Mutating an antibody Fv against ribonuclease VapC

The target was ribonuclease VapC from Actinomycetes: MIIADTNVVSELMRREPDGAVVAWSEALARHEVGITAITVEEIERGIGRLPQGHRRDDLARRWQSIIDHHADGVLPYDESAARATARLLVKAEAAGRTISLADAEIAGICLALASDLATRNVKDFRDIEGLTVIDPWLT

The starting Fv, numbered sequentially along each chain, was: VH: QVQLLESGAVLARPGTSVKISCKASGFGLEYFAMHWVKQRPGQGLEWIGGNFVKLGKLMYDPKFQGRVTITADTSTSTVFMELSSLRSEDTAVYYCARFLLFALDYWGQGTLVTVSS VL: DIQMTQSPSSLSASVGDRVTITCKASQDIDNYLSWYQQKPEKAPKSLIYYAKYLEDGVPSRFSGSGSGTDYTLTISSLQPEDFATYYCLQNEELPWTFGGGTKVEIK

The predicted pose of the binder on its target:
Amino acid sequence: MIIADTNVVSELMRREPDGAVVAWSEALARHEVGITAITVEEIERGIGRLPQGHRRDDLARRWQSIIDHHADGVLPYDESAARATARLLVKAEAAGRTISLADAEIAGICLALASDLATRNVKDFRDIEGLTVIDPWLT
Amino acid sequence: QVQLLESGAVLARPGTSVKISCKASGFGLEYFAMHWVKQRPGQGLEWIGGNFVKLGKLMYDPKFQGRVTITADTSTSTVFMELSSLRSEDTAVYYCARFLLFALDYWGQGTLVTVSS
Amino acid sequence: DIQMTQSPSSLSASVGDRVTITCKASQDIDNYLSWYQQKPEKAPKSLIYYAKYLEDGVPSRFSGSGSGTDYTLTISSLQPEDFATYYCLQNEELPWTFGGGTKVEIK
Repeated sequence: MIIADTNVVSELMRREPDGAVVAWSEALARHEVGITAITVEEIERGIGRLPQGHRRDDLARRWQSIIDHHADGVLPYDESAARATARLLVKAEAAGRTISLADAEIAGICLALASDLATRNVKDFRDIEGLTVIDPWLT
Repeated sequence: QVQLLESGAVLARPGTSVKISCKASGFGLEYFAMHWVKQRPGQGLEWIGGNFVKLGKLMYDPKFQGRVTITADTSTSTVFMELSSLRSEDTAVYYCARFLLFALDYWGQGTLVTVSS
Repeated sequence: DIQMTQSPSSLSASVGDRVTITCKASQDIDNYLSWYQQKPEKAPKSLIYYAKYLEDGVPSRFSGSGSGTDYTLTISSLQPEDFATYYCLQNEELPWTFGGGTKVEIK
């Protein structure tokens, strides 16, 4: 399983998504791609901040089609993920590195599930031991 | 802005071949499946086939396999459909269309092919 | 091959009417169905993707519903500009197949 970061999912919601990301997504079966509950919160919060109008409605429909397509694949932030997240945050702080709580939680889910991460922000995750990171824009 | 511009109308004789083009602009052709759809006068839509260059996928409806060749030239951002051994029932408008995730979201204007003896 | 049975083949309706068009698949297509509008001498236009989601700029009077083998396009209040032929397309498996079309005429 490959877990799609929020920036990968939000790219697929664009009217004209990057072609490399589209090709990457369409090469995978729906069960080969996971979406975390953290990403659900981030995307729905982002849409909710938009003023009412056709752009908000268009994004909401595109989002709903993606989440509906992956309905069985929304991955929880559970106890195992939380323990992995706590370890990587403490390690990052001790090394003087900054990682957002959301990114750390997504990485924690990946580690708990022994799953790779697809993201544009490879450098934000490259120092996390045991995590393989894939950049769909470079395929 | 995404655009698909097809080649002009063709008048052809039975037994010959026609090659029509579809020039894509506003997106990288190799990253999207490009499809061809037939519509005979007064009739419905009929899927012919498609090409997804990046994934190396060529797809044909068996009814057209053997007479249709779909190719692409990514350097000119152009998809081609060649139909051989033309018959009167090949008289139709031929559309190219881009596939994005769940649907054919952009269509060319259509190319009329007329086969007459 | 998946056969798509679209009904009715044609209909006449008045402005303001609710119009319902159905497509039945010969096997489960798991919402891999899209709806297209075609006006005379024009290319088809994508209306609805993945059974029920409107394309950008499509008026909210259009809606899609259904699952499995049975799918429906609804126009809640028919407008003069909705005079067109409507097609469904399944893309669950190759070869992709269109429904036979529904010609909507305004009385």

Nothing was measured in a laboratory, and every structure and outcome here was a computed prediction.

The first mutant carried VL Y53Q. In CDR-L2, this tyrosine lay against Gln64 and Ser65 of a target helix and hydrogen-bonded to its Asp68. The mutant was expected to be a much weaker binder than the starting Fv. It could not be placed reliably on the target. Glutamine can form hydrogen bonds, so the ring's reach and broad face were probably what it lacked.

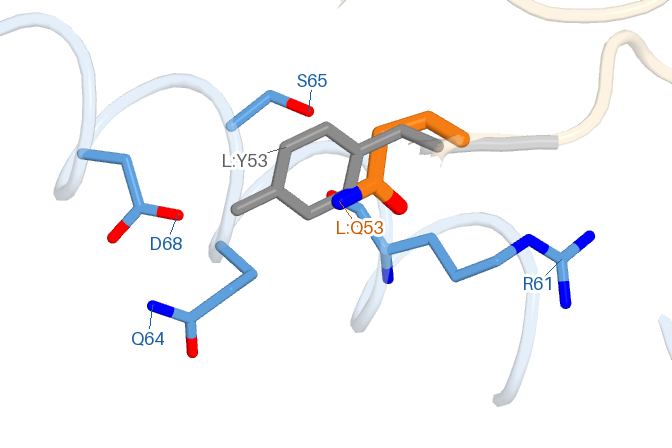
VL Y53Q beside target Arg61, Gln64, Ser65 and Asp68, with the old side chain gray, the new one orange and target residues blue. Only one of the repeated predictions is pictured each time, with dashes for its possible hydrogen bonds; the text follows the consensus of the predictions, so the two can differ.

VH L100E replaced a CDR-H3 leucine that rested on the target's Pro17 and Val22. Computed binding went down sharply, and no dependable structure emerged. A carboxylate was probably costly to bury against these nonpolar side chains.

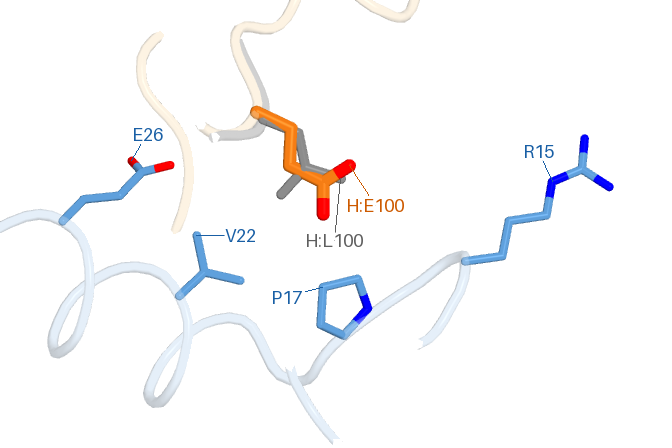
VH L100E laid onto the starting pose, with target Arg15, Pro17, Val22 and Glu26.

VH L100V exchanged the same leucine, over Pro17 and Val22, for valine. The modelled interaction got much weaker, and the binding orientation was again uncertain. Nonpolar character alone seemed insufficient: the shorter, beta-branched valine may have failed to fill the leucine's space.

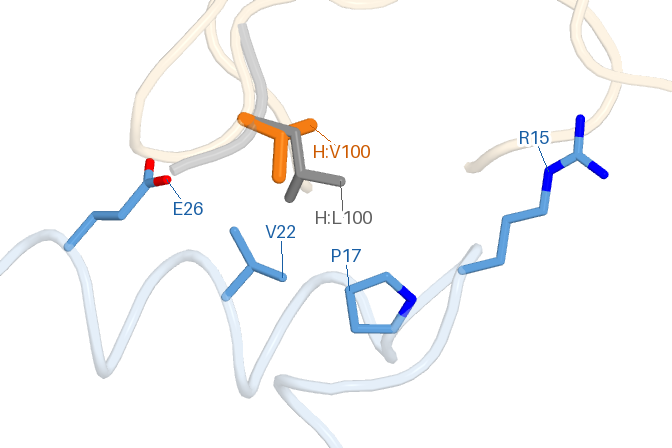
VH L100V laid onto the starting pose, with target Arg15, Pro17, Val22 and Glu26.

Also in CDR-H3, VH R98H changed an arginine that formed a salt bridge with Glu16 in a target loop. This gave a far weaker predicted binder, without a trustworthy pose. Histidine, shorter and mostly uncharged at neutral pH, was unlikely to sustain the ion pair.

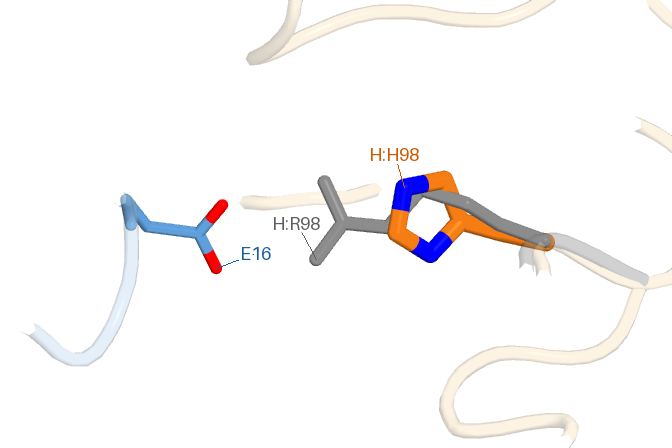
VH R98H superimposed on the starting pose, with target Glu16.

VH Y31W altered a CDR-H1 tyrosine that covered the target's Gly19 and Ala20. Computed binding went up, and this mutant became the current lead. Tryptophan kept both contacts and reached target Ala23, while VH Lys54 lost its packing against Ala23 and its hydrogen bond to the backbone of target Thr139. Glycine and alanine leave a helix surface fairly flat, which plausibly suited the broader indole ring.

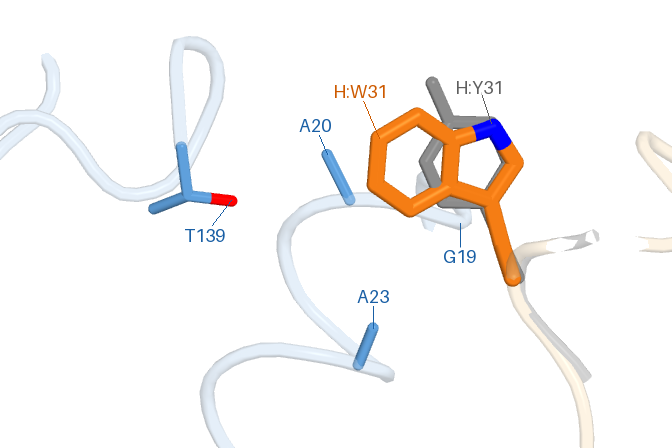
VH Y31W with target Gly19, Ala20, Ala23 and Thr139.

On that background, VL Y32I replaced a CDR-L1 tyrosine that both leaned on and hydrogen-bonded to the target's Arg30 and His69. The modelled interaction weakened greatly. Isoleucine only grazed Arg30, suggesting that an aliphatic group could not stand in for the combination of ring and hydroxyl.

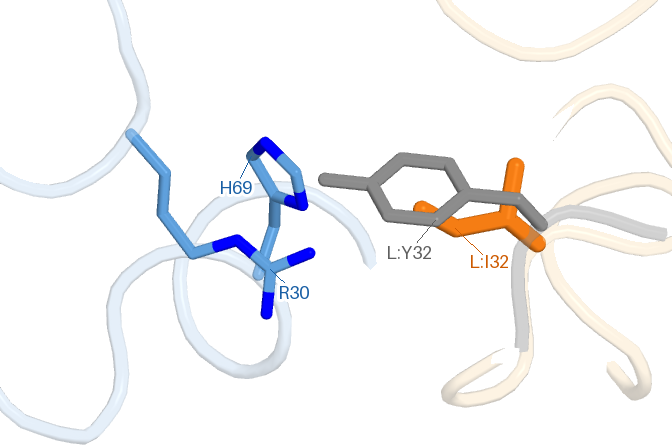
VL Y32I with target Arg30 and His69.

The next mutant combined VL L54E and VL D56K in CDR-L2. The leucine lay against target Arg61 and hydrogen-bonded to it through the backbone. The aspartate formed salt bridges with target Arg61 and Arg62 while touching the like-charged Asp58. Computed binding fell far below that of the current lead, and the new contacts could not be assigned. Lysine might have relieved repulsion from Asp58, but probably at the greater cost of facing the arginines. Neither mutation was tested alone.

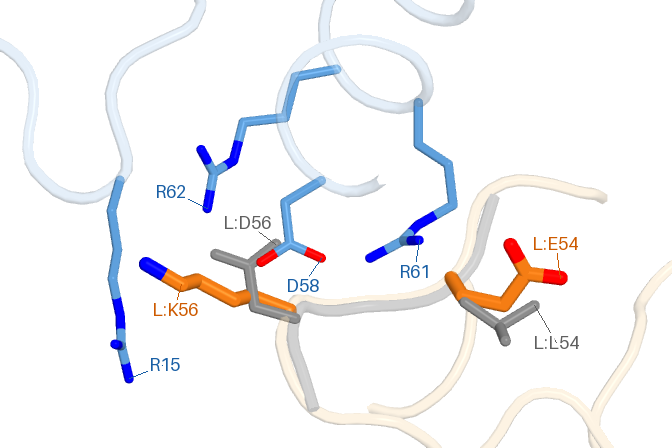
VL L54E and VL D56K laid onto the lead's pose, with target Arg15, Asp58, Arg61 and Arg62.

VH L101K and VH F102Y were made together in CDR-H3. The leucine contacted target Glu26 and gave it a backbone hydrogen bond, and the phenylalanine sat against target His69. The double mutant was expected to be a much weaker binder. No reliable arrangement was found, so there was no evidence that lysine paired with Glu26. Added polarity may have disturbed close packing, though either mutation could have been responsible.

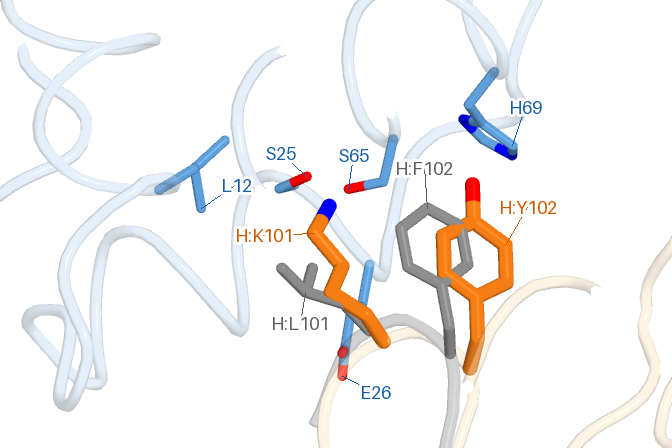
VH L101K and VH F102Y laid onto the lead's pose, with target Leu12, Ser25, Glu26, Ser65 and His69.

VH F32T changed the CDR-H1 phenylalanine that touched the target's Gly19 and Val22. A large drop in computed binding followed, leaving the pose in doubt. The small, polar threonine probably could not cover this nonpolar patch.

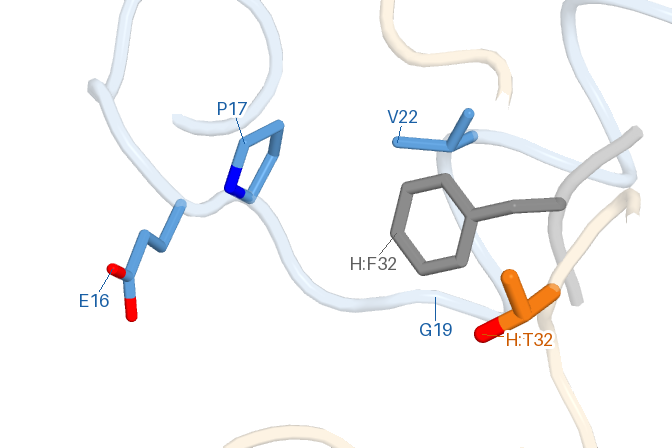
VH F32T with target Glu16, Pro17, Gly19 and Val22.

VH W31N put asparagine in place of the tryptophan spanning target Gly19, Ala20 and Ala23. The modelled interaction got far weaker than in the current lead. Although the mutant's contacts were uncertain, the results with asparagine, tyrosine and tryptophan together suggested a preference for a large aromatic surface.

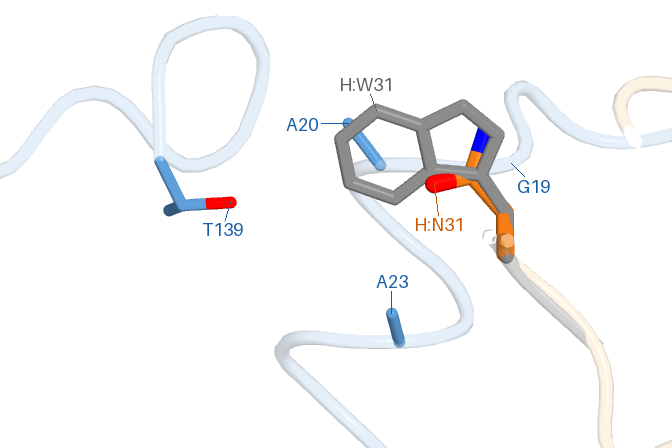
VH W31N superimposed on the lead's pose, with target Gly19, Ala20, Ala23 and Thr139.

VH F99G removed a CDR-H3 side chain that only brushed target Glu26. Computed binding went down steeply, and the Fv had no well-defined placement. So slight a contact did not explain the loss. The ring may have supported the loop's shape, or glycine may have made the loop too flexible.

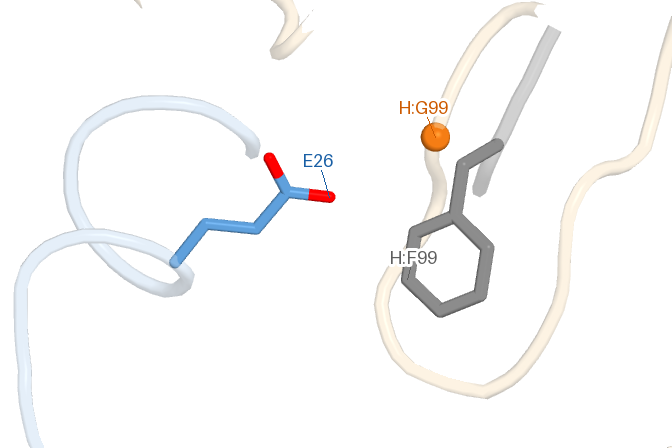
VH F99G with target Glu26.

In CDR-H2, VH F52Y added a hydroxyl to a ring that rested on target Ala23. The mutant was expected to be a stronger binder and became the current lead, with VH Y31W retained. Tyrosine stayed on Ala23 and also touched and hydrogen-bonded to target Glu26. The gain likely came from reaching a polar partner while preserving the existing packing.

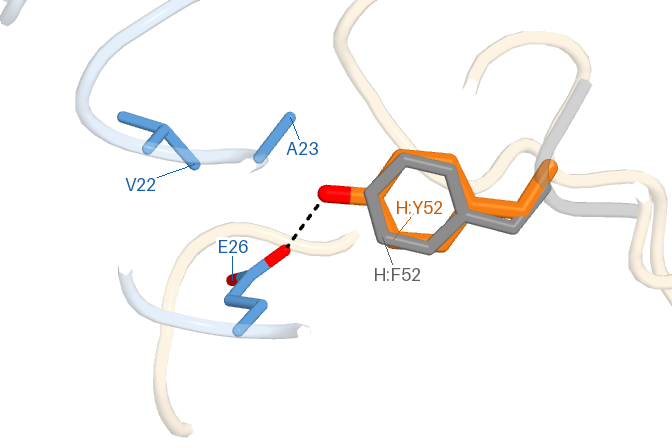
VH F52Y with target Val22, Ala23 and Glu26.

VL K52T replaced a CDR-L2 lysine that, in this lead, formed a salt bridge with target Asp68. The modelled interaction became much weaker. Threonine made no consistent contact with the target. In addition, VL Tyr49 lost its packing against target Ser65, as did VL Leu54 against target Arg61, so the ion pair may have helped seat the whole loop.

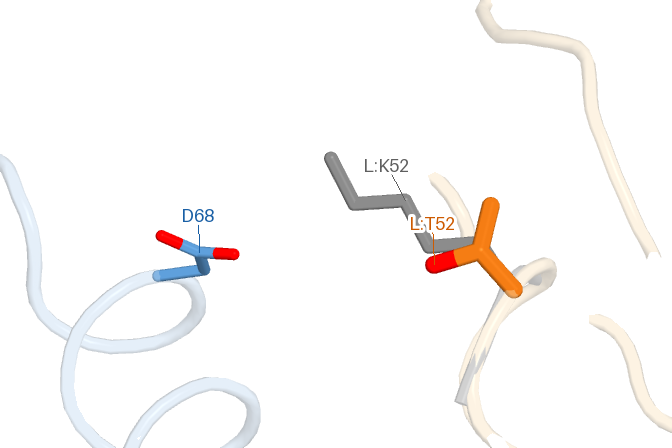
VL K52T with target Asp68.

VH K54I was paired with VL Y49F. The CDR-H2 lysine only skimmed target Ala23 and Thr139, and the framework tyrosine lay against target Ser65. Computed binding rose, and both mutations were kept. Isoleucine made only glancing contact with Ala23, while phenylalanine remained on Ser65, so these contacts offered no clear explanation. Shedding polar groups without steady partners may have lowered the cost of excluding water, but neither mutation could be credited separately.

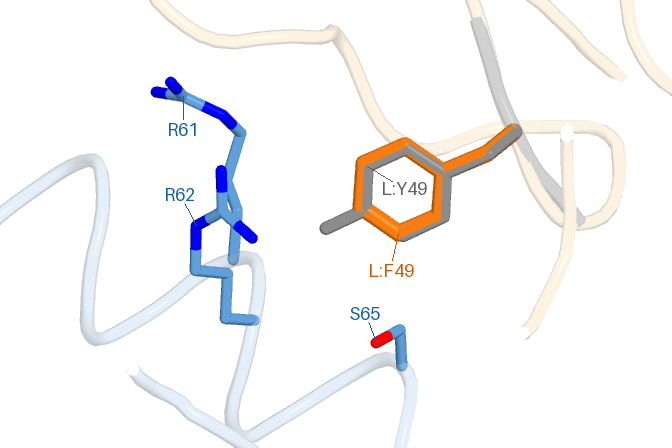
VL Y49F with target Arg61, Arg62 and Ser65.

That mutant was the best design overall. It carried VH Y31W, VH F52Y, VH K54I and VL Y49F, had a confidently predicted interface, and was expected to be a much stronger binder than the starting Fv.

Its sequence was: VH: QVQLLESGAVLARPGTSVKISCKASGFGLEWFAMHWVKQRPGQGLEWIGGNYVILGKLMYDPKFQGRVTITADTSTSTVFMELSSLRSEDTAVYYCARFLLFALDYWGQGTLVTVSS VL: DIQMTQSPSSLSASVGDRVTITCKASQDIDNYLSWYQQKPEKAPKSLIFYAKYLEDGVPSRFSGSGSGTDYTLTISSLQPEDFATYYCLQNEELPWTFGGGTKVEIK

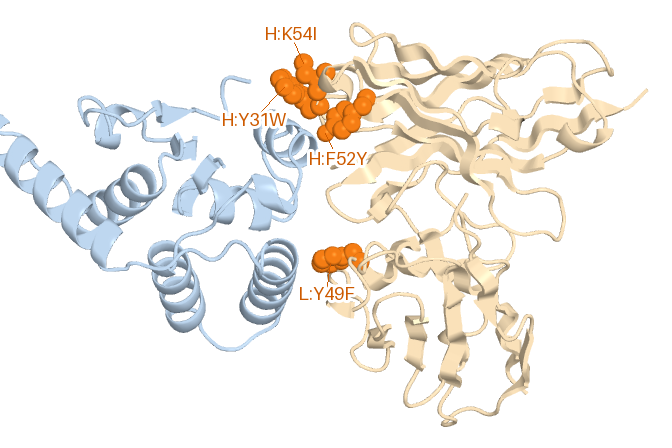
The final complex, with the target pale blue, the Fv pale orange and side chains that differ from the start as orange spheres.

Along the target's Pro17 to Ala27, the predictions favored large aromatic and aliphatic side chains: VH Trp31 over Gly19 and Ala20, VH Phe32 over Gly19 and Val22, and VH Leu100 over Pro17 and Val22. Target Glu26 took hydrogen bonds from VH Tyr52 and the backbone of VH Leu101, with VH Phe99 alongside. Around target Gln64 to His69, the favored design presented the rings of VL Tyr32, VL Tyr50, VL Tyr53, VL Phe49 and VH Phe102, with the tyrosines also supplying hydrogen bonds. Complementary charges completed the site: VH Arg98 met target Glu16, VL Lys52 met target Asp68, VL Asp30 met target Arg30, and VL Asp56 met target Arg15, Arg61 and Arg62.

The predictions disfavored replacing interface rings with smaller side chains, shortening or charging VH Leu100, placing glycine at VH position 99, and giving up salt bridges. They favored modest changes that preserved the packing, such as a broader ring over the target's small residues or a hydroxyl within reach of its Glu26.